# Editing a nanobody against a Prevotellaceae acyltransferase

How does a binder hold a surface that is partly nonpolar and partly charged? This site on a Prevotellaceae acyltransferase sets valines, prolines and isoleucines beside a tail of arginines and lysines, whose positive charges sit at the ends of long, flexible side chains.

The target sequence is: MNPILIIGDDCQFGAFTHITCSNKIVIKNHCLLGKWVTISDNNHGNTDLDSLLIHPIEREITSKGSITIEEDVWIGDKVTILSNVVIGKGTVIAANSVVTKSVPPYSVVAGNPAQIIKRRKK

The starting nanobody is: DVQLVESGGGLVQPGGSLRLSCAYSGSISSIAYMDWYRQAPGKERELVAGIFVGRSVYADSTNYADSVKGRFTISRDSAKNTVYLQMNSLKPEDTAVYYCNAESQYDPAFPDYWGQGTQVTVSS

This is the structural model for those sequences.
Amino acid sequence: MNPILIIGDDCQFGAFTHITCSNKIVIKNHCLLGKWVTISDNNHGNTDLDSLLIHPIEREITSKGSITIEEDVWIGDKVTILSNVVIGKGTVIAANSVVTKSVPPYSVVAGNPAQIIKRRKK
Amino acid sequence: DVQLVESGGGLVQPGGSLRLSCAYSGSISSIAYMDWYRQAPGKERELVAGIFVGRSVYADSTNYADSVKGRFTISRDSAKNTVYLQMNSLKPEDTAVYYCNAESQYDPAFPDYWGQGTQVTVSS
């Protein structure tokens, strides 16, 4: 893989925030990320039942897809963002959340897995 | 303009099920969410469920009011331009007029579109 990491203008990253890029990660302008945030577009592969017979370090590092964080996203402390997601413009991710699926713009999500807990009504 | 037509309402006993349909047509490219609202007599209209129908990357992201989680499921069939609300384990408090709503862009200047409503009555 030829990893690509793009960080736009006026982004802020809290201490100990960690980005692991093997595919593509884009963080667009004006994002605020808290402390201890993890953004990873890869891991040690499948967890299907047959893969459980393979030592984790021997599993191939894979990526299910890129990560894009659109403009004006606020990511709370201790959030984990997994591969193959787009976080829509203006979205807030509550602290301690795990984002496993794309999130539409102007949403507030929380939990593990993160769920929409409210959204902007025009 | 977007036109919305609800159907599938009716009278059902507690514990029963209904499936509402909302057929949509017209200039739908600007629609972000398709929602179901309901309004019981003397109450304000409330959001029941929504499904994202805009950009494909977010497609089928859903949200539900707490009062219906686990009982109601919103879904869509884009080939038929129809959104569904599957309502299971119905309770008398679910009695209301149910409205389909198409929420356009997030900009407040874009209008939402509403259907005429379909009555759901859960007899006690």

Numbering runs sequentially along each chain, without an antibody scheme. All structures and binding outcomes here are computational estimates, and none has been measured. Each trial edits the template, meaning the best design so far.

## Trial 1: F52Y and V57G

In the binder's CDR2 loop, Phe52 rests on target Pro104 and Val57 on target Val86. If F52Y and V57G were the only differences from the template, would binding remain the same?

Prediction: No, it would fall sharply, so the template stays. The variant has no reliable modelled pose. The added hydroxyl, the flexible glycine or both may disturb this nonpolar contact.

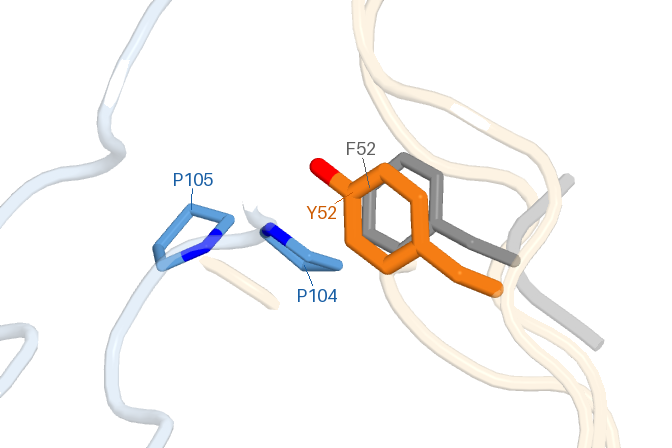
F52Y is shown near target Pro104 and Pro105, with the old side chain gray, the new one orange and target residues blue. Only one of the repeated predictions is pictured each time, with dashes for its possible hydrogen bonds; the description keeps to bonds found in a majority of the models.

## Trial 2: Y33W

Binder Tyr33, in CDR1, lies against target Pro104 and Arg119. Suppose Y33W were introduced. What would happen to binding?

Prediction: It would likely improve, and the edit is kept. Trp33 retains both contacts and reaches target Ile116, although binder Tyr106 slips off target Pro105. The larger ring probably covers this patch more fully.

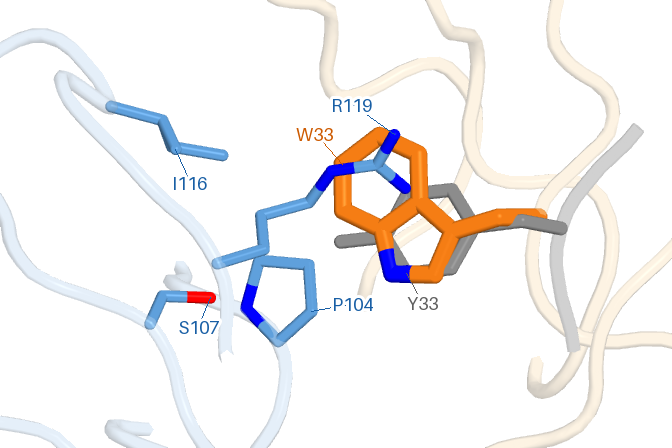
Y33W is shown with target Pro104, Ser107, Ile116 and Arg119.

## Trial 3: R55D and F110W

Binder Arg55, in CDR2, has no lasting target contact, while Phe110, in CDR3, hydrogen-bonds through its backbone to target Lys122. Would swapping in R55D and F110W be an upgrade?

Prediction: Yes, an upgrade, and both carry forward. Neither position changes its contacts, and binder Asp107 loses a backbone bond to Lys122, so contacts do not explain the gain. A more negative binder may suit the basic site.

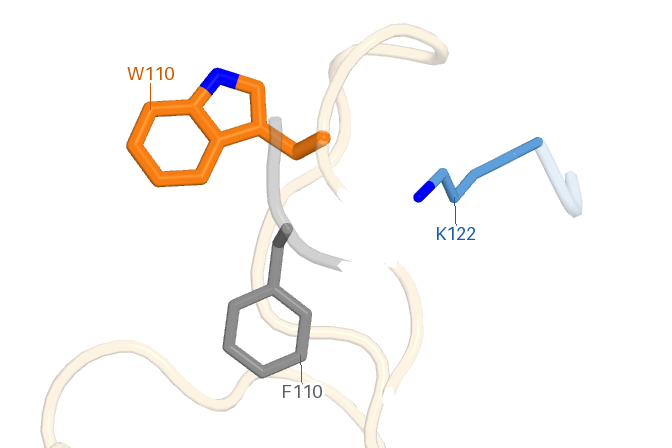
F110W is shown beside target Lys122.

## Trial 4: W110S

Binder Trp110 meets target Lys122 through its backbone. How does the W110S variant fare compared with the template?

Prediction: It fares about equally, so Trp110 stays. Serine makes the same bond, and binder Glu103 gains a salt bridge to target Arg119. The large ring appears dispensable.

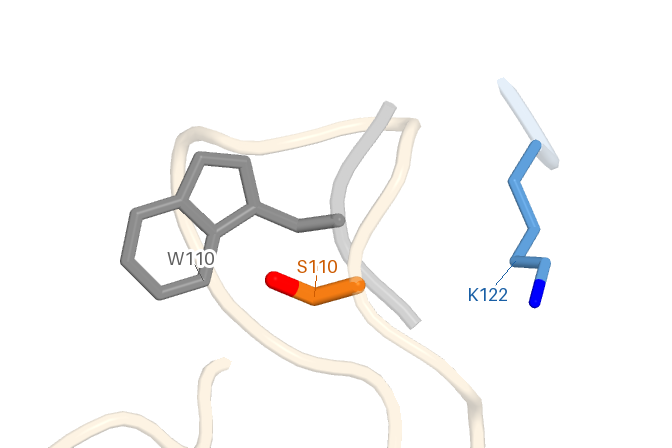
W110S is shown beside target Lys122.

## Trial 5: P111A

Binder Pro111, in CDR3, only grazes target Lys122. If P111A were the only difference, would binding remain the same?

Prediction: Yes, roughly, and the template is unchanged. Alanine makes no stable contact. Binder Val57, Asn63 and Asp112 lose polar links to target Ser102, Arg119 and Lys122 respectively, so a lost contact need not mean weaker predicted binding.

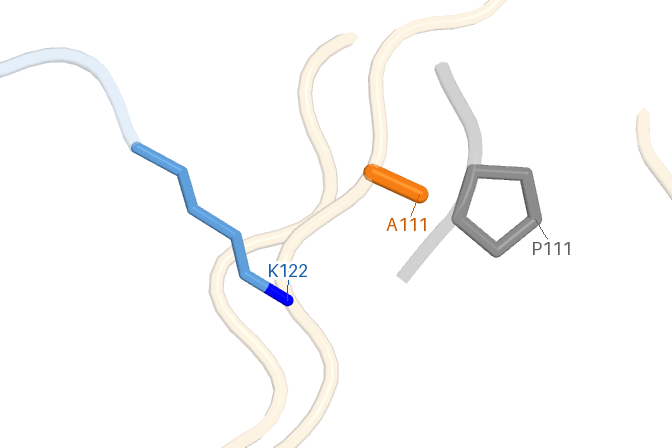
P111A is shown near target Lys122.

## Trial 6: F52N and Y58F

Binder Phe52 touches target Pro104, while its CDR2 neighbor Tyr58 spreads across target Val86, Gly88 and Ser102 through Pro105. Suppose F52N and Y58F were introduced. What would happen to binding?

Prediction: It would probably weaken greatly, and both are dropped. No dependable pose emerges. Losing the ring at 52 is a plausible cause, but the missing hydroxyl at 58 could also matter.

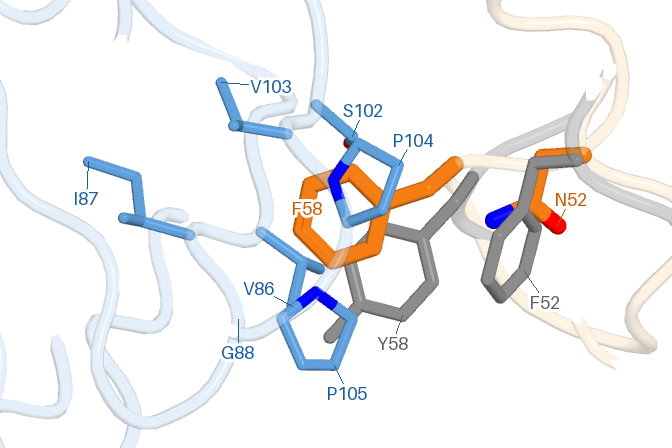
Y58F and F52N are laid onto the earlier design's pose, near target Val86, Gly88 and Ser102 through Pro105.

## Trial 7: Y58N, E103Y and W110D

Binder Tyr58 covers that same patch. In CDR3, Glu103 now only brushes target Arg119, Lys121 and Lys122, and the Trp110 backbone bonds to Lys122. Would Y58N, E103Y and W110D be an upgrade?

Prediction: No, a large downgrade, and the template stays. The binder docks differently: Asn58 bonds to target Asn84 and Ser102, Tyr103 meets target Pro105, Arg119 and Lys122, and Asp110 loses steady contact. Removing the broad Tyr58 ring may release the original pose, though no edit is isolated.

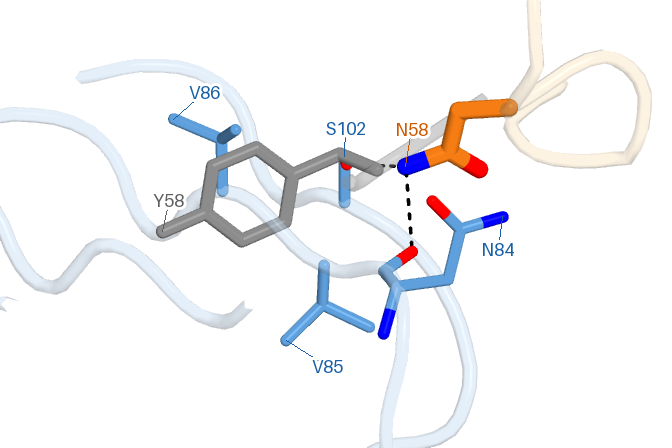
Y58N is shown near target Asn84, Val85, Val86 and Ser102, with the old binder laid onto the new pose.

## Trial 8: D35E and P111R

Binder Asp35, in CDR1, forms salt bridges with target Arg119 and Lys121, while binder Pro111 skims target Lys122. How does a variant with D35E and P111R fare?

Prediction: It fares far worse and is set aside. Glu35 keeps both bridges and Arg111 finds no steady partner, but the pose shifts, costing contacts at binder Asn63, Tyr106 and Trp110. The longer acid may displace the binder, or the basic tail may repel the arginine.

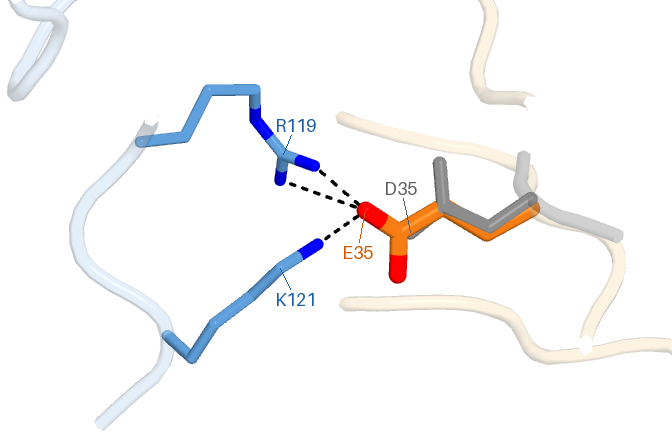
D35E is shown with target Arg119 and Lys121.

## Trial 9: A32L, E103M and Q105D

Binder Ala32 in CDR1 and Gln105 in CDR3 have no steady target contact, and Glu103 lightly touches the target's tail. With A32L, E103M and Q105D, would binding remain the same?

Prediction: No, it would increase, and all three join the template. Leu32 finds no partner, while Met103 and Asp105 only graze the tail. Binder Tyr106 gains a hydrogen bond to the target Pro105 backbone, whereas binder Asp35 and Tyr37 release target Lys121. CDR3 may settle more favorably, but no single edit can be credited.

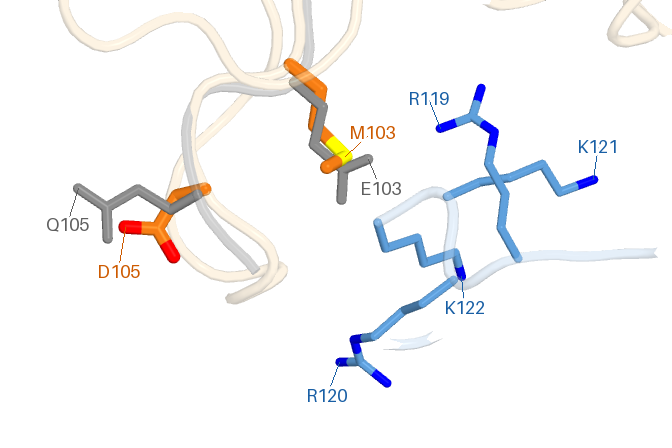
E103M and Q105D are shown with target Arg119 through Lys122.

## Trial 10: S104P and W110S

In this template's CDR3, neither Ser104 nor Trp110 holds the target steadily. Suppose S104P and W110S were introduced. What would happen to binding?

Prediction: It would likely improve, and both are kept. The binder's new Pro104 hardly reaches target Lys122, but its neighbors close in on that lysine: Ser110 and Asp107 through backbone bonds, Asp105 through a salt bridge and Met103 through packing. Proline may stiffen the loop into a useful shape. W110S alone is neutral in trial 4, though on a different template.

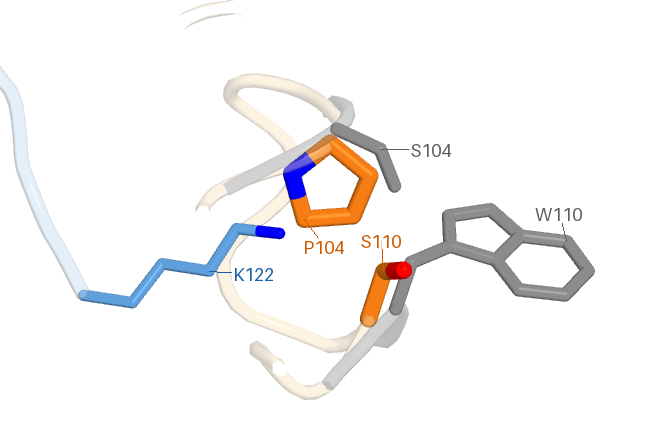
W110S and S104P are shown around target Lys122.

## Trial 11: M103E and S110A

Binder Met103 lies along target Lys121 and Lys122, and the Ser110 backbone bonds to the latter. Would swapping in M103E and S110A be an upgrade?

Prediction: No, a downgrade, so neither is kept. Ala110 preserves the bond and Glu103 pairs with target Arg119, but binder Leu47, Asp105 and Tyr106 each lose an interaction. The new salt bridge may be a poor exchange for methionine's packing.

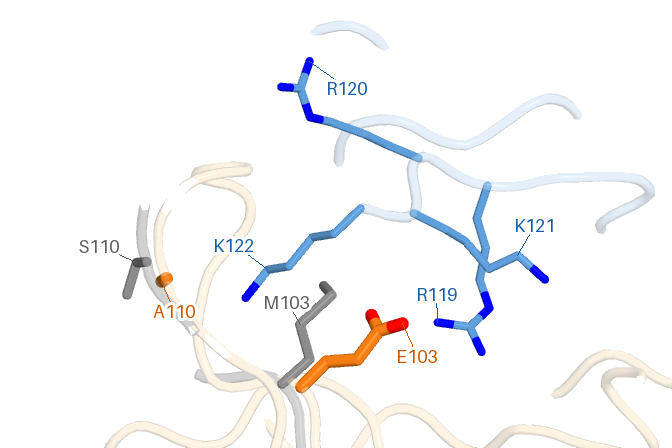
M103E and S110A are shown with target Arg119 through Lys122.

## Trial 12: W33T, Y106F and S110V

Binder Trp33 covers target Pro104 and Arg119. Binder Tyr106, in CDR3, bonds to the target Pro105 backbone and leans on target Pro105, Tyr106 and Arg120, while binder Ser110 bonds to target Lys122. How does a variant with W33T, Y106F and S110V fare?

Prediction: It fares far worse, and the template stands. Thr33 merely brushes Arg119, Phe106 still packs but loses its hydrogen bond, and Val110 keeps the backbone bond. Binder Leu47, Val57 and Asn63 also lose contacts. The missing ring at 33 and hydroxyl at 106 are both plausible causes.

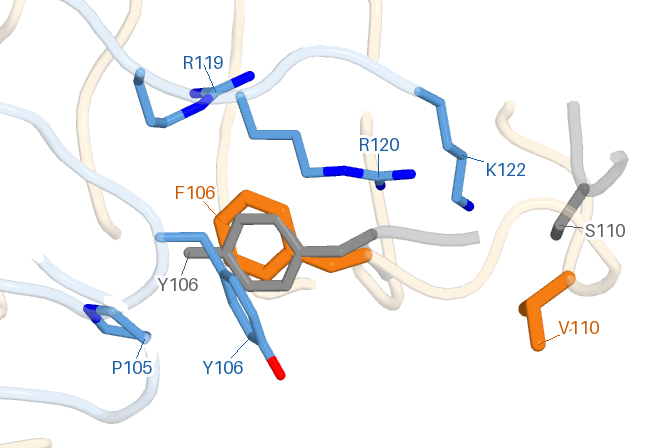
Y106F and S110V are shown with target Pro105, Tyr106, Arg119, Arg120 and Lys122.

## Trial 13: F52M and D112E

Binder Phe52 sits on target Pro104, and Asp112, in CDR3, both packs against and forms a salt bridge with target Lys122. With F52M and D112E, would binding remain the same?

Prediction: No, it would decrease, so both are dropped. Each new side chain still touches its partner, but Glu112 lacks the salt bridge, and binder Asp105 and Val57 lose polar links. The longer acid may fit poorly around Lys122, and methionine may replace a flat ring imperfectly.

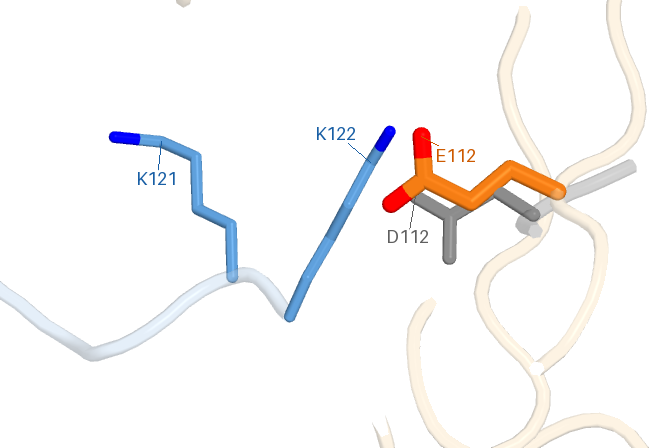
D112E is shown with target Lys121 and Lys122.

## Trial 14: M103D

Binder Met103 rests against target Lys121 and Lys122. Suppose M103D alone were introduced. What would happen to binding?

Prediction: It would probably weaken, so methionine stays. Asp103 forms salt bridges with both lysines, and binder Asp35 and Tyr37 regain Lys121. However, binder Leu47 and Asp112 lose packing, and Asp107 its backbone bond. Charged groups must shed water to pair, so covering the lysines' carbon chains may be worth more here.

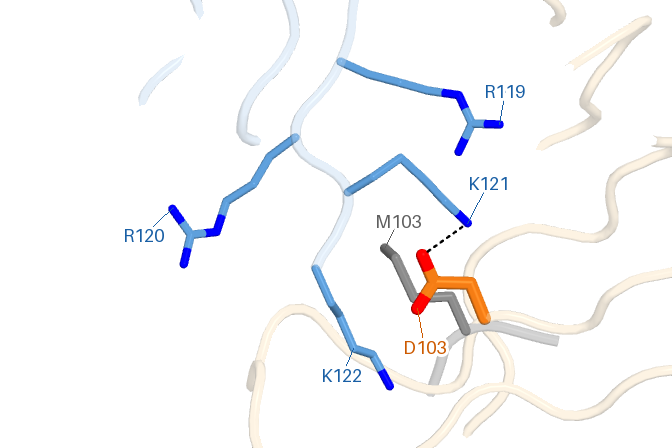
M103D is shown with target Arg119 through Lys122.

## Trial 15: D35G

Binder Asp35 forms a salt bridge with target Arg119. Would swapping in D35G be an upgrade?

Prediction: No, a severe downgrade, and Asp35 stays. Glycine makes no lasting contact and the binder adopts another pose, suggesting that this salt bridge helps orient it.

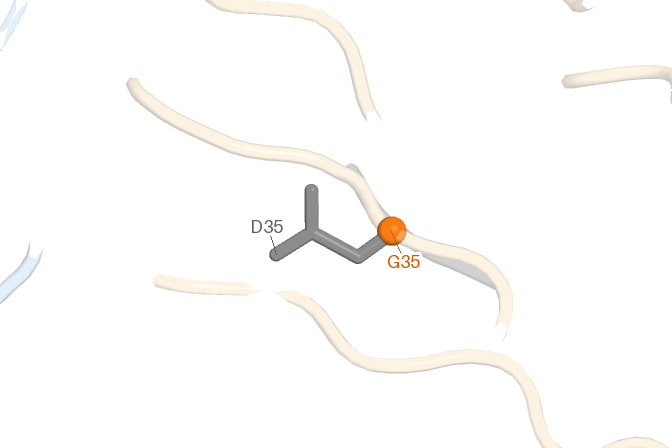
D35G is shown with the old binder laid onto the new pose and no target residue close enough to draw.

## What the predictions favor

The best design comes from trial 10 and is predicted to bind far better than the start. It carries A32L, Y33W, R55D, E103M, S104P, Q105D and F110S.

Its sequence is: DVQLVESGGGLVQPGGSLRLSCAYSGSISSILWMDWYRQAPGKERELVAGIFVGDSVYADSTNYADSVKGRFTISRDSAKNTVYLQMNSLKPEDTAVYYCNAMPDYDPASPDYWGQGTQVTVSS

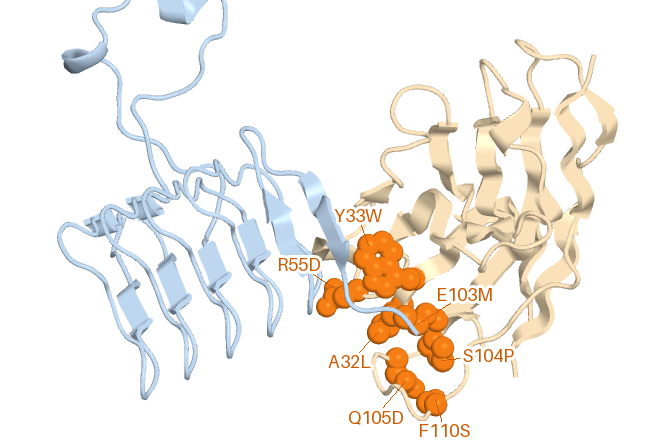
The final complex shows the target in pale blue, the binder in pale orange and side chains that differ from the start as orange spheres.

Around target Pro104, the predictions favor aromatic cover from binder Trp33, Phe52 and Tyr58, with Val57 on target Val86 and binder Tyr106 bonded to target Pro105. Of these, only tryptophan's advantage is isolated by a single edit. The binder's framework adds contacts through Leu47, Ser61 and Asn63.

Along the basic tail, they favor short, well-placed acids: binder Asp35 for target Arg119, and binder Asp105 and Asp112 for target Lys122. Binder position 103 does better with methionine than with an acid, proline at 104 may shape the loop, and position 110 accepts varied side chains, probably because its backbone makes the contact.

The predictions disfavor variants that shrink the aromatic residues, remove Asp35 or lengthen the acids at 35 and 112, although most of these edits come in combination. They also disfavor trading methionine's packing for extra salt bridges, even on so positive a surface.